Lecture notes: an antibody Fv on a bacterial thioesterase

The target is a bacterial thioesterase, an enzyme of the family that cleaves thioester bonds; the chain used here may be one domain of a longer protein. The binder is an antibody Fv, with a heavy chain (HC) and a light chain (LC). Residues are numbered sequentially along each chain as shown. Every structure and every effect on binding described below was computed, not measured in the laboratory.

Target sequence: MNSSPTTMPFQAYEAVVSDDWIDLNDHLNARYYGDLIYQAHELLSVRLGFDQAYVDATQHSKVVAESHLRYEREIRRGARIGVRSWLLAVDDKRLHFAHELLDLTGGFRAAFAEQLDLHVDLTARRVAPMPVALRDRLAALAETGRVAAGAAALPVGGAVRGVTI

Starting design, HC then LC: VH: EVQLVESGGGLVQPGKSLKLSCEASGFTSSNPVDHWVRQAPGRGLESVAYIRYDGSSQKYADAVKGRFTVSRDNAKNLLFLQMNILKSEDTAMYYCARFTLDGVYWGQGTMVTVSS VL: DIQMTQSPSSLPASLGDRVTINCQASQDVSIFLNWYQQKPGKAPKLLIYYAYILVDGVPSRFSGSGSGRDSSFTISSLESEDIGSYYCQQHKNDQATFGPGTKLEIK

Modelled complex:
Amino acid sequence: MNSSPTTMPFQAYEAVVSDDWIDLNDHLNARYYGDLIYQAHELLSVRLGFDQAYVDATQHSKVVAESHLRYEREIRRGARIGVRSWLLAVDDKRLHFAHELLDLTGGFRAAFAEQLDLHVDLTARRVAPMPVALRDRLAALAETGRVAAGAAALPVGGAVRGVTI
Amino acid sequence: EVQLVESGGGLVQPGKSLKLSCEASGFTSSNPVDHWVRQAPGRGLESVAYIRYDGSSQKYADAVKGRFTVSRDNAKNLLFLQMNILKSEDTAMYYCARFTLDGVYWGQGTMVTVSS
Amino acid sequence: DIQMTQSPSSLPASLGDRVTINCQASQDVSIFLNWYQQKPGKAPKLLIYYAYILVDGVPSRFSGSGSGRDSSFTISSLESEDIGSYYCQQHKNDQATFGPGTKLEIK
């Protein structure tokens, strides 16, 4: 249990490229770029409150609706990697994220992603608004995420159907 | 709370050897790169050696190549710098520094003085 | 090897001034650049990492900008506790190279 405030960028996922992840070109297989980003996205989702306890209590969840992944550079065998993540915008039903996959060994960004998630009612099987307290807390966090993303000069915009502020 | 603590510094004559240790504690899970960074009195900072978290790769500054060896014992959370054939130019405060995704962590340093 | 330079080497300034220190790398280091403050007799203190990210607890008057080969560090309004030496440091390829430092002093 972590009682510290969530900060942006969120930086909890590190890994080392496994030999099992290498493709025929002796680089990280393209499928794993998304998998590494997804690992970080799941850690952030849990940190934001979208965990099993939330599902059990509300019968609501958050699901991916759109993603856009830009492959920028190859990652070599054995590279240390890390993912930085931002919550950028929230409205009553939608959450907009950005993610950077960094090659920490080589010292570069290897991939950049934007992602749109939707809040859903699992019983009704449709998009549904978040509880107001959750939505307000996440909107405040997204404000800090936008400031941090601007400071980092992230190439955010237009890749997914964004949340209008 | 994460912490790095250096030890093993002291006064030593030119040509002799000294081994520095750095004990890491409070780090949970990481694939860091660890550096030995030195600072001669009144001078800037210089990384003299680094080692990957698994010991698979090491590198040295030109000034210490062939004389210094960096190593680690992950079971004991220890990083080492073996310094052989010490010269007066090696007189400095020696820090261990751990590079992670969420920052760089420093010990408080251990002083090495090489003097006749 | 990547070489780092800093300018200026010495920076006299008055309280309340906006202070900027520049750092140049001989090769592209992307965002893999850190800024440190060092007080006499103390270990370096990380202020900014990955060019832009302010360490928790560091005052918001500190900021970093730039990437690639040219980066800068800014104190928006100098306070007396900000006196000390400042270093940039690249960490591309699991290496670390420090700039020569900037001594910030009260004018």
């Amino acid at each position: 249990m972590n009682s510290s405030p969530t900060t942006m960028p969120f930086q909890a996922y590190e890994a080392v490229v496994s030999d099992d992840w290498i493709d025929l070109n002796d680089h990280l297989n393209a499928r794993y770029y998304g998998d590494l980003i997804y690992q970080a996205h799941e850690l952030l989702s849990v940190r934001l409150g979208f965990d099993q306890a939330y599902v059990d209590a509300t019968q609501h969840s958050k699901v991916v609706a759109e993603s856009h992944l830009r492959y920028e550079r190859e990652i070599r065998r054995g590279a240390r990697i890390g993912v930085r993540s931002w919550l950028l915008a929230v409205d009553d039903k939608r959450l907009h994220f950005a993610h950077e996959l960094l090659d920490l060994t080589g010292g570069f960004r290897a991939a950049f992603a934007e992602q749109l998630d939707l809040h859903v009612d699992l019983t009704a099987r449709r998009v549904a608004p978040m509880p107001v307290a959750l939505r307000d807390r996440l909107a405040a966090l997204a404000e800090t995420g936008r400031v941090a993303a601007g400071a980092a000069a992230l190439p955010v915009g237009g890749a997914v159907r964004g949340v209008t502020i | 709370e994460v912490q790095l603590v250096e030890s093993g510094g002291g006064l030593v004559q030119p040509g002799k050897s000294l081994k520095l240790s750095c004990e890491a504690s409070g780090f949970t899970s990481s694939n860091p790169v660890d550096h030995w960074v030195r600072q001669a009195p009144g001078r800037g900072l210089e990384s003299v050696a680094y080692i990957r978290y698994d010991g698979s790769s090491q590198k040295y500054a030109d000034a210490v190549k062939g004389r210094f060896t960096v190593s680690r014992d992950n079971a004991k959370n220890l990083l080492f710098l073996q310094m052989n054939i010490l010269k007066s130019e090696d007189t400095a405060m020696y820090y261990c520094a751990r590079f992670t995704l969420d920052g760089v962590y420093w010990g408080q340093g251990t002083m090495v003085t090489v003097s006749s | 090897d990547i070489q780092m330079t800093q300018s200026p080497s010495s920076l006299p300034a008055s309280l309340g001034d906006r202070v900027t220190i520049n750092c140049q790398a001989s090769q592209d280091v992307s965002i893999f650049l850190n800024w440190y403050q060092q007080k006499p007799g103390k270990a370096p203190k990380l202020l900014i990492y990955y060019a832009y990210i302010l360490v928790d607890g560091v005052p918001s008057r500190f900021s970093g900008s730039g990437s690639g080969r040219d980066s800068s560090f800014t104190i928006s309004s100098l306070e007396s506790e900000d006196i000390g030496s400042y270093y940039c440091q690249q960490h591309k390829n699991d290496q670390a190279t420090f700039g020569p430092g900037t001594k910030l002093e009260i004018k």

The starting design sat across neighboring strands and loops of the target. On the HC side, N31 packed on target V16 and made a backbone H-bond to target R80, while V33, R52 and Y53 also lay against R80. The side chain of HC R52 H-bonded to the backbone of target G78. HC L101, in the third heavy loop, packed on target Q11, E14, G82 and L104. On the LC side, I31, F32 and Y50 covered a greasy stretch that included target L102, L104 and F108, and Y52 reached target A151 and A152. LC D94 formed a salt bridge with target R80, and LC N93 and D94 both paired backbone to backbone with target T105. In short, the interface had a greasy middle with a charged anchor beside it. Each mutant below was compared with the working design, meaning the best one found up to that point.

The first mutant carried HC D102T and LC D56R. By the model it was about as likely to bind as the starting design, so neither mutation was kept. HC D102 had only grazed target Q11 and E14, and T102 still touched Q11 lightly. LC D56 sat at the edge near target T7, and R56 reached little more than T7 and P5. With so little contact before or after, a small effect is unsurprising, even for a reversal of charge.

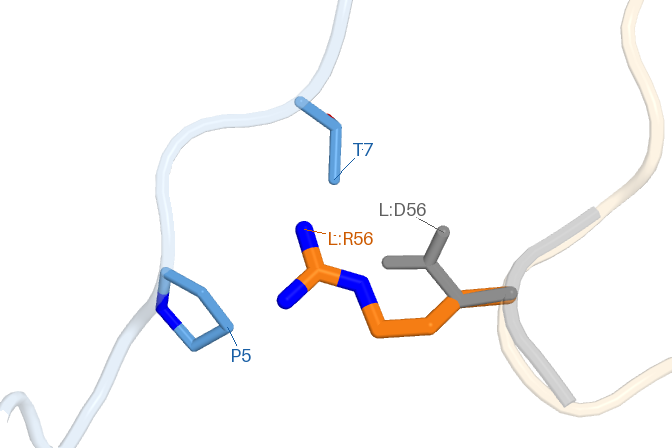
LC D56R beside target P5 and T7, with the old side chain in gray, the new one in orange and the target's residues in blue. The close-ups each come from a single predicted structure, whose polar contacts are dashed; the discussion ignores those that don't recur across predictions.

The next mutant had a single mutation, LC I31F, in the first light loop. It was computed to be more favorable, and F31 entered the working design. I31 had packed on target L102; F31 kept that contact and added target R109. A likely reason is size: the larger aromatic ring covered more of the target while staying greasy against L102.

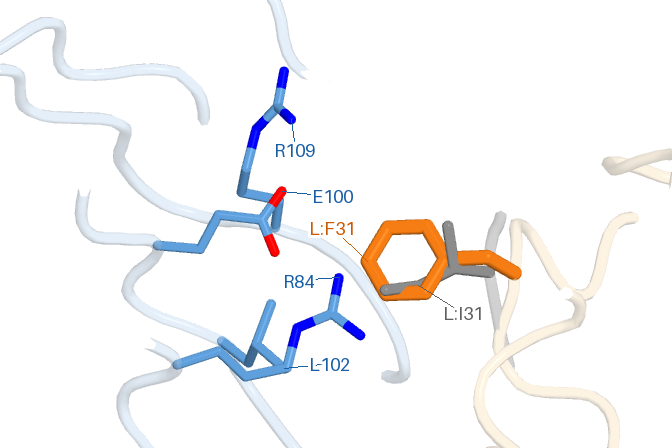
LC I31F with target R84, E100, L102 and R109.

HC R52L and LC N93K were then tried together. The predicted effect was strongly negative, and the working design stayed as it was. R52 had H-bonded to the backbone of target G78 and to target T105 and had packed on R80, while N93 had paired with T105 through its backbone. The model could not place the mutant with confidence, so there are no new contacts to read. Leucine cannot make the H-bonds that the arginine side chain made, which may have contributed, but the pair does not show which mutation did the harm.

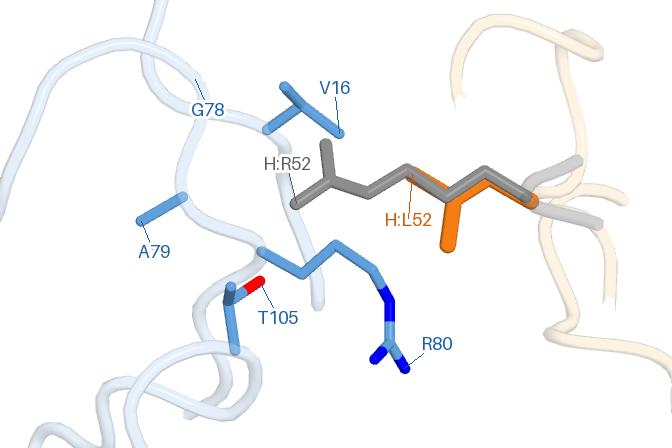
HC R52L, laid onto the earlier design's pose, with target V16, G78, A79, R80 and T105.

The next mutant changed two neighbors in the third heavy loop, HC L101F and HC D102N. The modelled interface improved, and both mutations were carried forward. F101 still packed on target Q11, E14, G82 and L104, and now also on V83 and R84. Its backbone H-bond moved from E14 to Q11. N102 used its side chain to H-bond to the backbone of Q11, where D102 had only packed. The larger ring probably accounts for the wider contact, though the gain belongs to the pair.

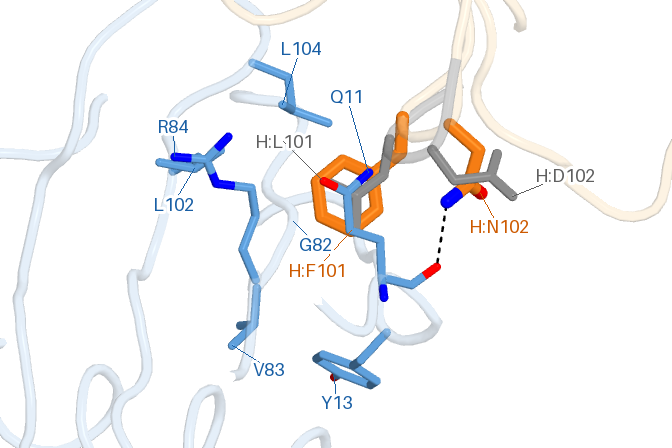
HC L101F and HC D102N with target Q11, Y13, G82, V83, R84, L102 and L104.

HC F101I was tested with LC I53M. This mutant was far less likely to bind, by the model, and was dropped. I101 kept its packing on target Q11, E14, G82, V83 and R84 but lost L104, and its backbone H-bond went back to E14. LC M53 packed on target P9 just as I53 had. These changes look modest beside so large a predicted loss, and the contacts do not fully explain it.

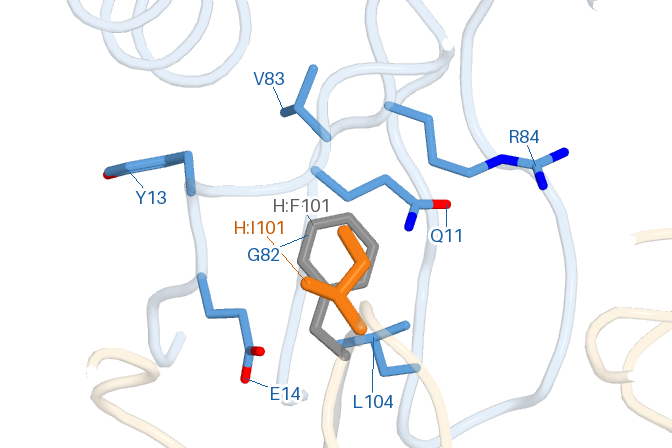
HC F101I with target Q11, Y13, E14, G82, V83, R84 and L104.

HC F101V came next, paired with HC N102H. It was expected to hurt binding badly, and the working design did not change. V101 only grazed target Q11, Y13, E14, G82 and L104, where F101 had packed firmly. H102 kept the side-chain H-bond to the backbone of Q11 and packed on Q11 as well. Since position 102 held its contact, the likelier weak point is the small valine, which filled much less space than phenylalanine.

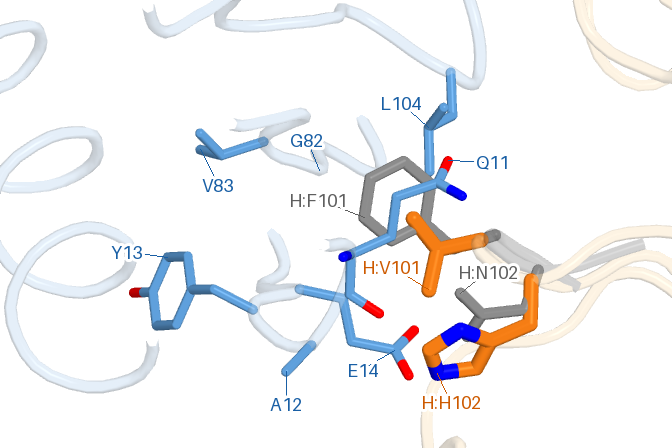
HC F101V and HC N102H with target Q11, A12, Y13, E14, G82, V83 and L104.

HC F101R was tried alone, so its result can be read directly. It was computed to be far less favorable, and F101 stayed. The model found no reliable placement for this mutant, so the contacts of R101 are unknown. What can be said is that a charged side chain replaced a greasy ring that had packed on target V83 and L104, with the positive R84 also in reach. That exchange probably suited the site poorly.

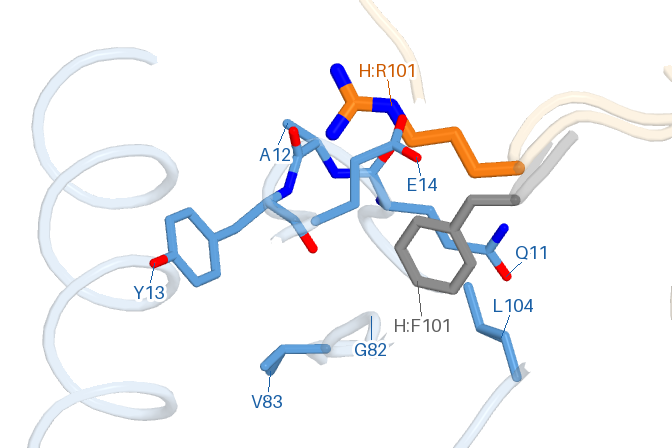
HC F101R, laid onto the earlier design's pose, with target Q11, A12, Y13, E14, G82, V83 and L104.

LC D94G was another single mutation, this time in the third light loop. The modelled interface deteriorated severely, and D94 was retained. D94 had formed the salt bridge with target R80, paired with T105 through its backbone and packed on T105. Glycine has no side chain, so it cannot form the salt bridge, and the mutant could not be placed with confidence. Losing the negative charge opposite R80 is the most direct explanation.

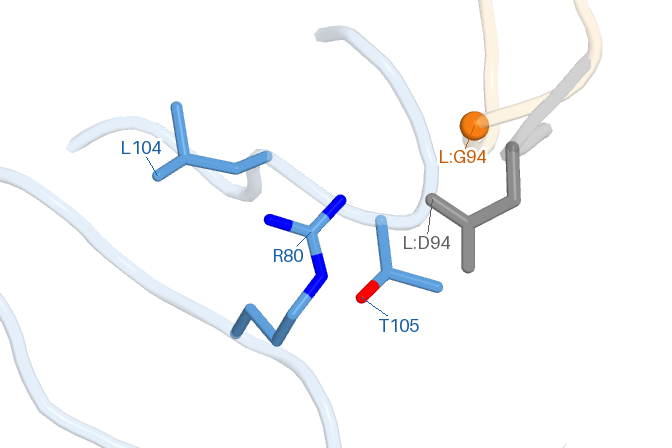
LC D94G, laid onto the earlier design's pose, with target R80, L104 and T105.

HC F101L was combined with LC F31K. The predicted effect was close to neutral, and the working design stood. L101 still packed on target Q11, E14, G82, R84 and L104, giving up only V83. K31 left R84 and L102 and H-bonded through its side chain to the backbone of target A152, while LC Y50 packed on R84 and L102 instead. New contacts may have made up for those lost. Leucine at HC 101 thus looked far more acceptable than isoleucine, valine or arginine had, although only arginine had been tested alone.

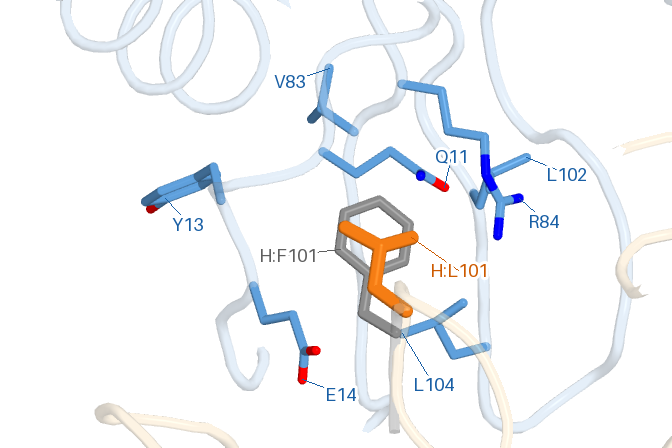
HC F101L with target Q11, Y13, E14, V83, R84, L102 and L104.

HC S29Y and LC Y50N made up the next mutant. It was less likely to bind, by the model, and neither mutation was kept. HC S29 had H-bonded to target E14; Y29 merely brushed it, though the backbone of HC N31 picked up an H-bond to E14. LC Y50 had lightly touched target Q11, R84 and L104, and N50 touched only R84. Asparagine is smaller and more polar than tyrosine, which may have counted against it here, but the two mutations were not separated.

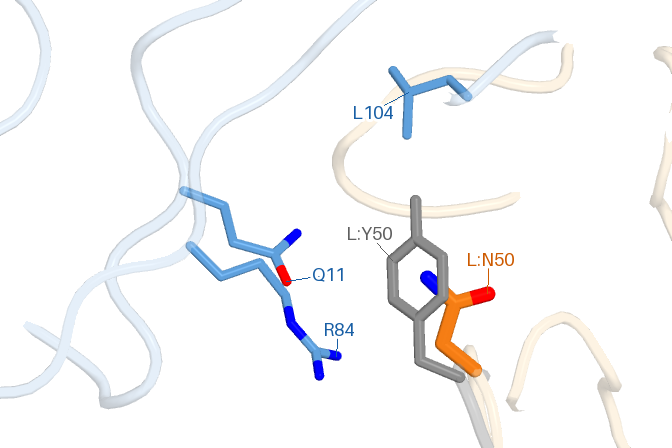
LC Y50N with target Q11, R84 and L104.

LC Y50F was then paired with LC I53T. The mutant was computed to be more favorable, and F50 and T53 joined the working design. F50 packed on target R84 and L102, where Y50 had made only light contact. T53 gave up the packing of I53 on target P9 and just grazed R84. Phenylalanine lacks tyrosine's polar hydroxyl, which may suit the greasy neighborhood of L102. The contacts point to F50, but the result belongs to both mutations.

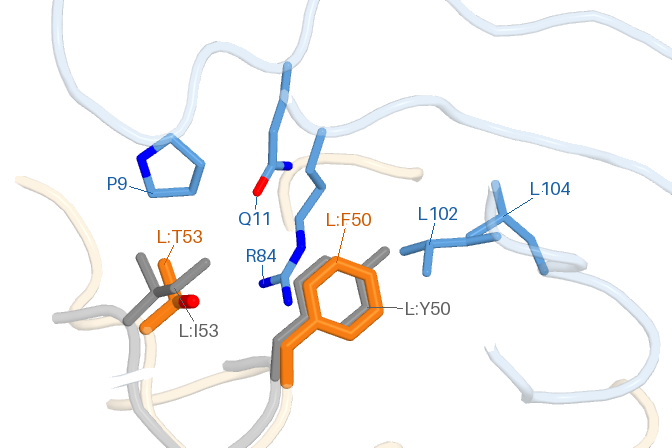
LC Y50F and LC I53T with target P9, Q11, R84, L102 and L104.

HC F101L returned, now with HC S30T. The model saw essentially no difference, and the working design remained. S30 had made no steady contact, and T30 only brushed target E14. L101 again lost V83 but kept Q11, E14, G82, R84 and L104. This was the second pairing in which leucine at 101 cost nothing overall, so the earlier gain with F101 and N102 cannot be put down to the ring alone.

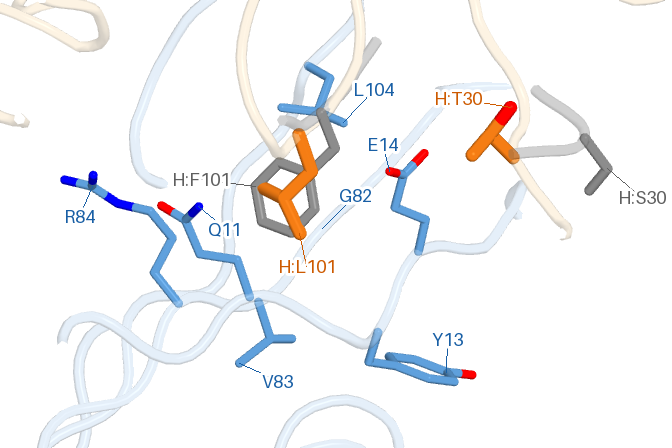
HC F101L and HC S30T with target Q11, Y13, E14, G82, V83, R84 and L104.

HC V33T was tested by itself. Its predicted effect was neutral, and V33 was kept. Both side chains packed on target R80. Valine and threonine are close in size, so a similar result is reasonable even though threonine is more polar.

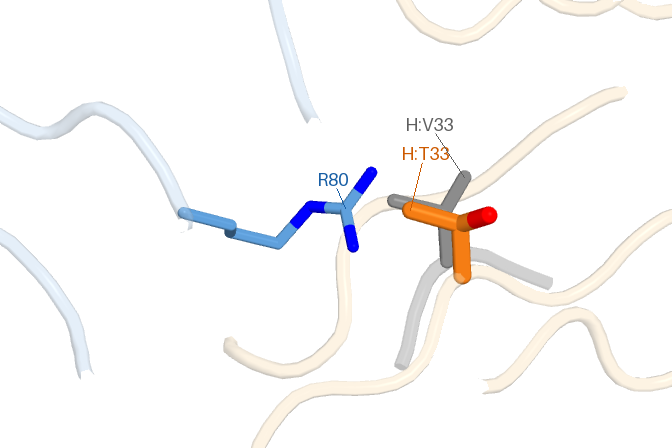
HC V33T with target R80.

HC S29I and HC F101Y were introduced together. The predicted effect was strongly negative, and the mutant was set aside. I29 lost the H-bond to target E14. Y101 still packed on Q11, E14, G82 and L104, and its side chain H-bonded to the backbone of V83 and R84. So a ring of similar size, with added H-bonds, did not rescue the design. The hydroxyl makes tyrosine more polar, which may be a poor fit here, but the contacts leave the size of the loss unexplained.

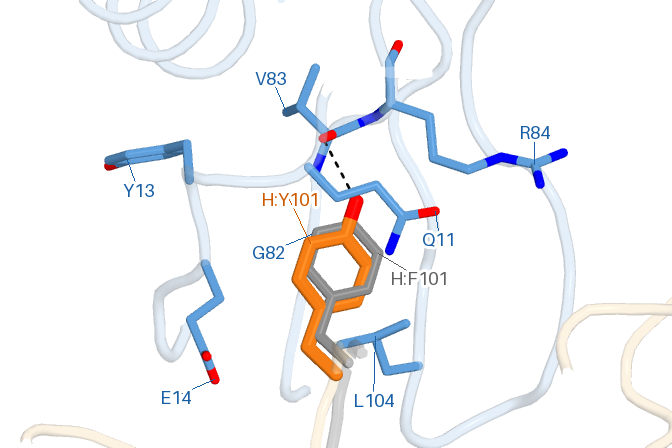
HC F101Y with target Q11, Y13, E14, G82, V83, R84 and L104.

HC S29P, tested alone, changed little: it was expected neither to help nor to hurt, and S29 stayed. P29 made no steady contact, so the H-bond to target E14 was gone at no predicted cost. Losing that bond is therefore unlikely to explain the failure of the S29I and F101Y pair.

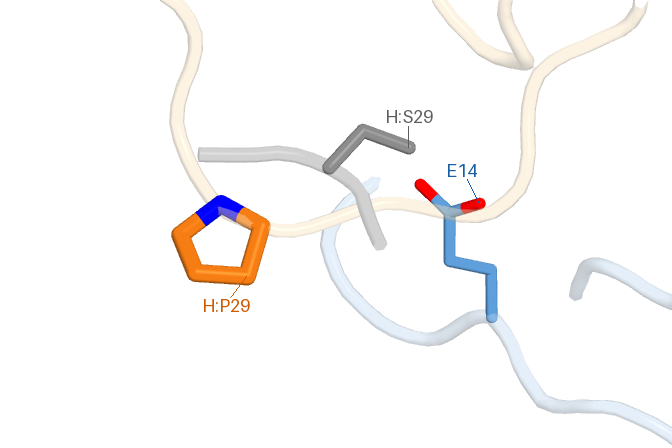
HC S29P with target E14.

The best design overall was thus the one carrying LC I31F, HC L101F, HC D102N, LC Y50F and LC I53T. It was computed to be far more favorable than the starting design, with a confidently modelled interface.

Final design, HC then LC: VH: EVQLVESGGGLVQPGKSLKLSCEASGFTSSNPVDHWVRQAPGRGLESVAYIRYDGSSQKYADAVKGRFTVSRDNAKNLLFLQMNILKSEDTAMYYCARFTFNGVYWGQGTMVTVSS VL: DIQMTQSPSSLPASLGDRVTINCQASQDVSFFLNWYQQKPGKAPKLLIYFAYTLVDGVPSRFSGSGSGRDSSFTISSLESEDIGSYYCQQHKNDQATFGPGTKLEIK

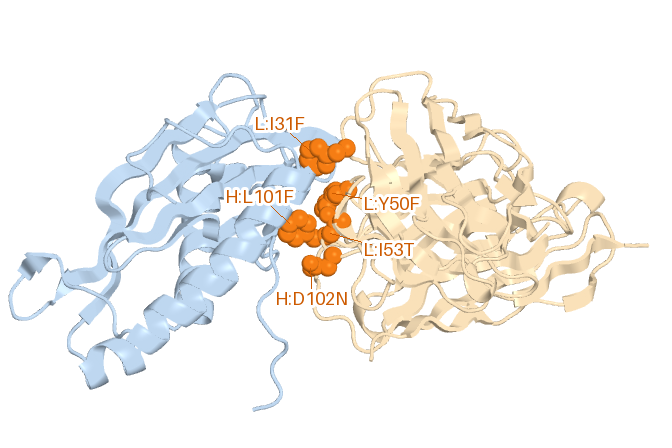
The whole final complex, with the target in pale blue, the binder in pale orange and the side chains that differ from the start as orange spheres.

What does this target want from a binder? The predictions favor a greasy center with a charged anchor. At HC 101, facing target Q11, G82, V83 and L104, they favor phenylalanine or leucine; arginine is to be avoided, and isoleucine, valine and tyrosine all did badly, though always with a partner mutation. At LC 50, near target R84 and L102, phenylalanine looks better than tyrosine and asparagine looks worse, again from paired mutations. At LC 31, phenylalanine was favored over isoleucine against L102, but lysine was tolerated alongside HC F101L, so a greasy residue is helpful there rather than essential. LC 94 should keep its aspartate, the partner of target R80. HC R52 and LC N93 are best left alone, since changing both was predicted to be very costly and the culprit is unknown. HC 102 can be asparagine, whose side chain reaches the backbone of Q11. HC 29 and HC 33 have some freedom: proline and threonine, respectively, were predicted to be neutral there. The broader lesson is that counting contacts is not enough, because at HC 101 some side chains that touched nearly the same target residues were still predicted to bind far less well.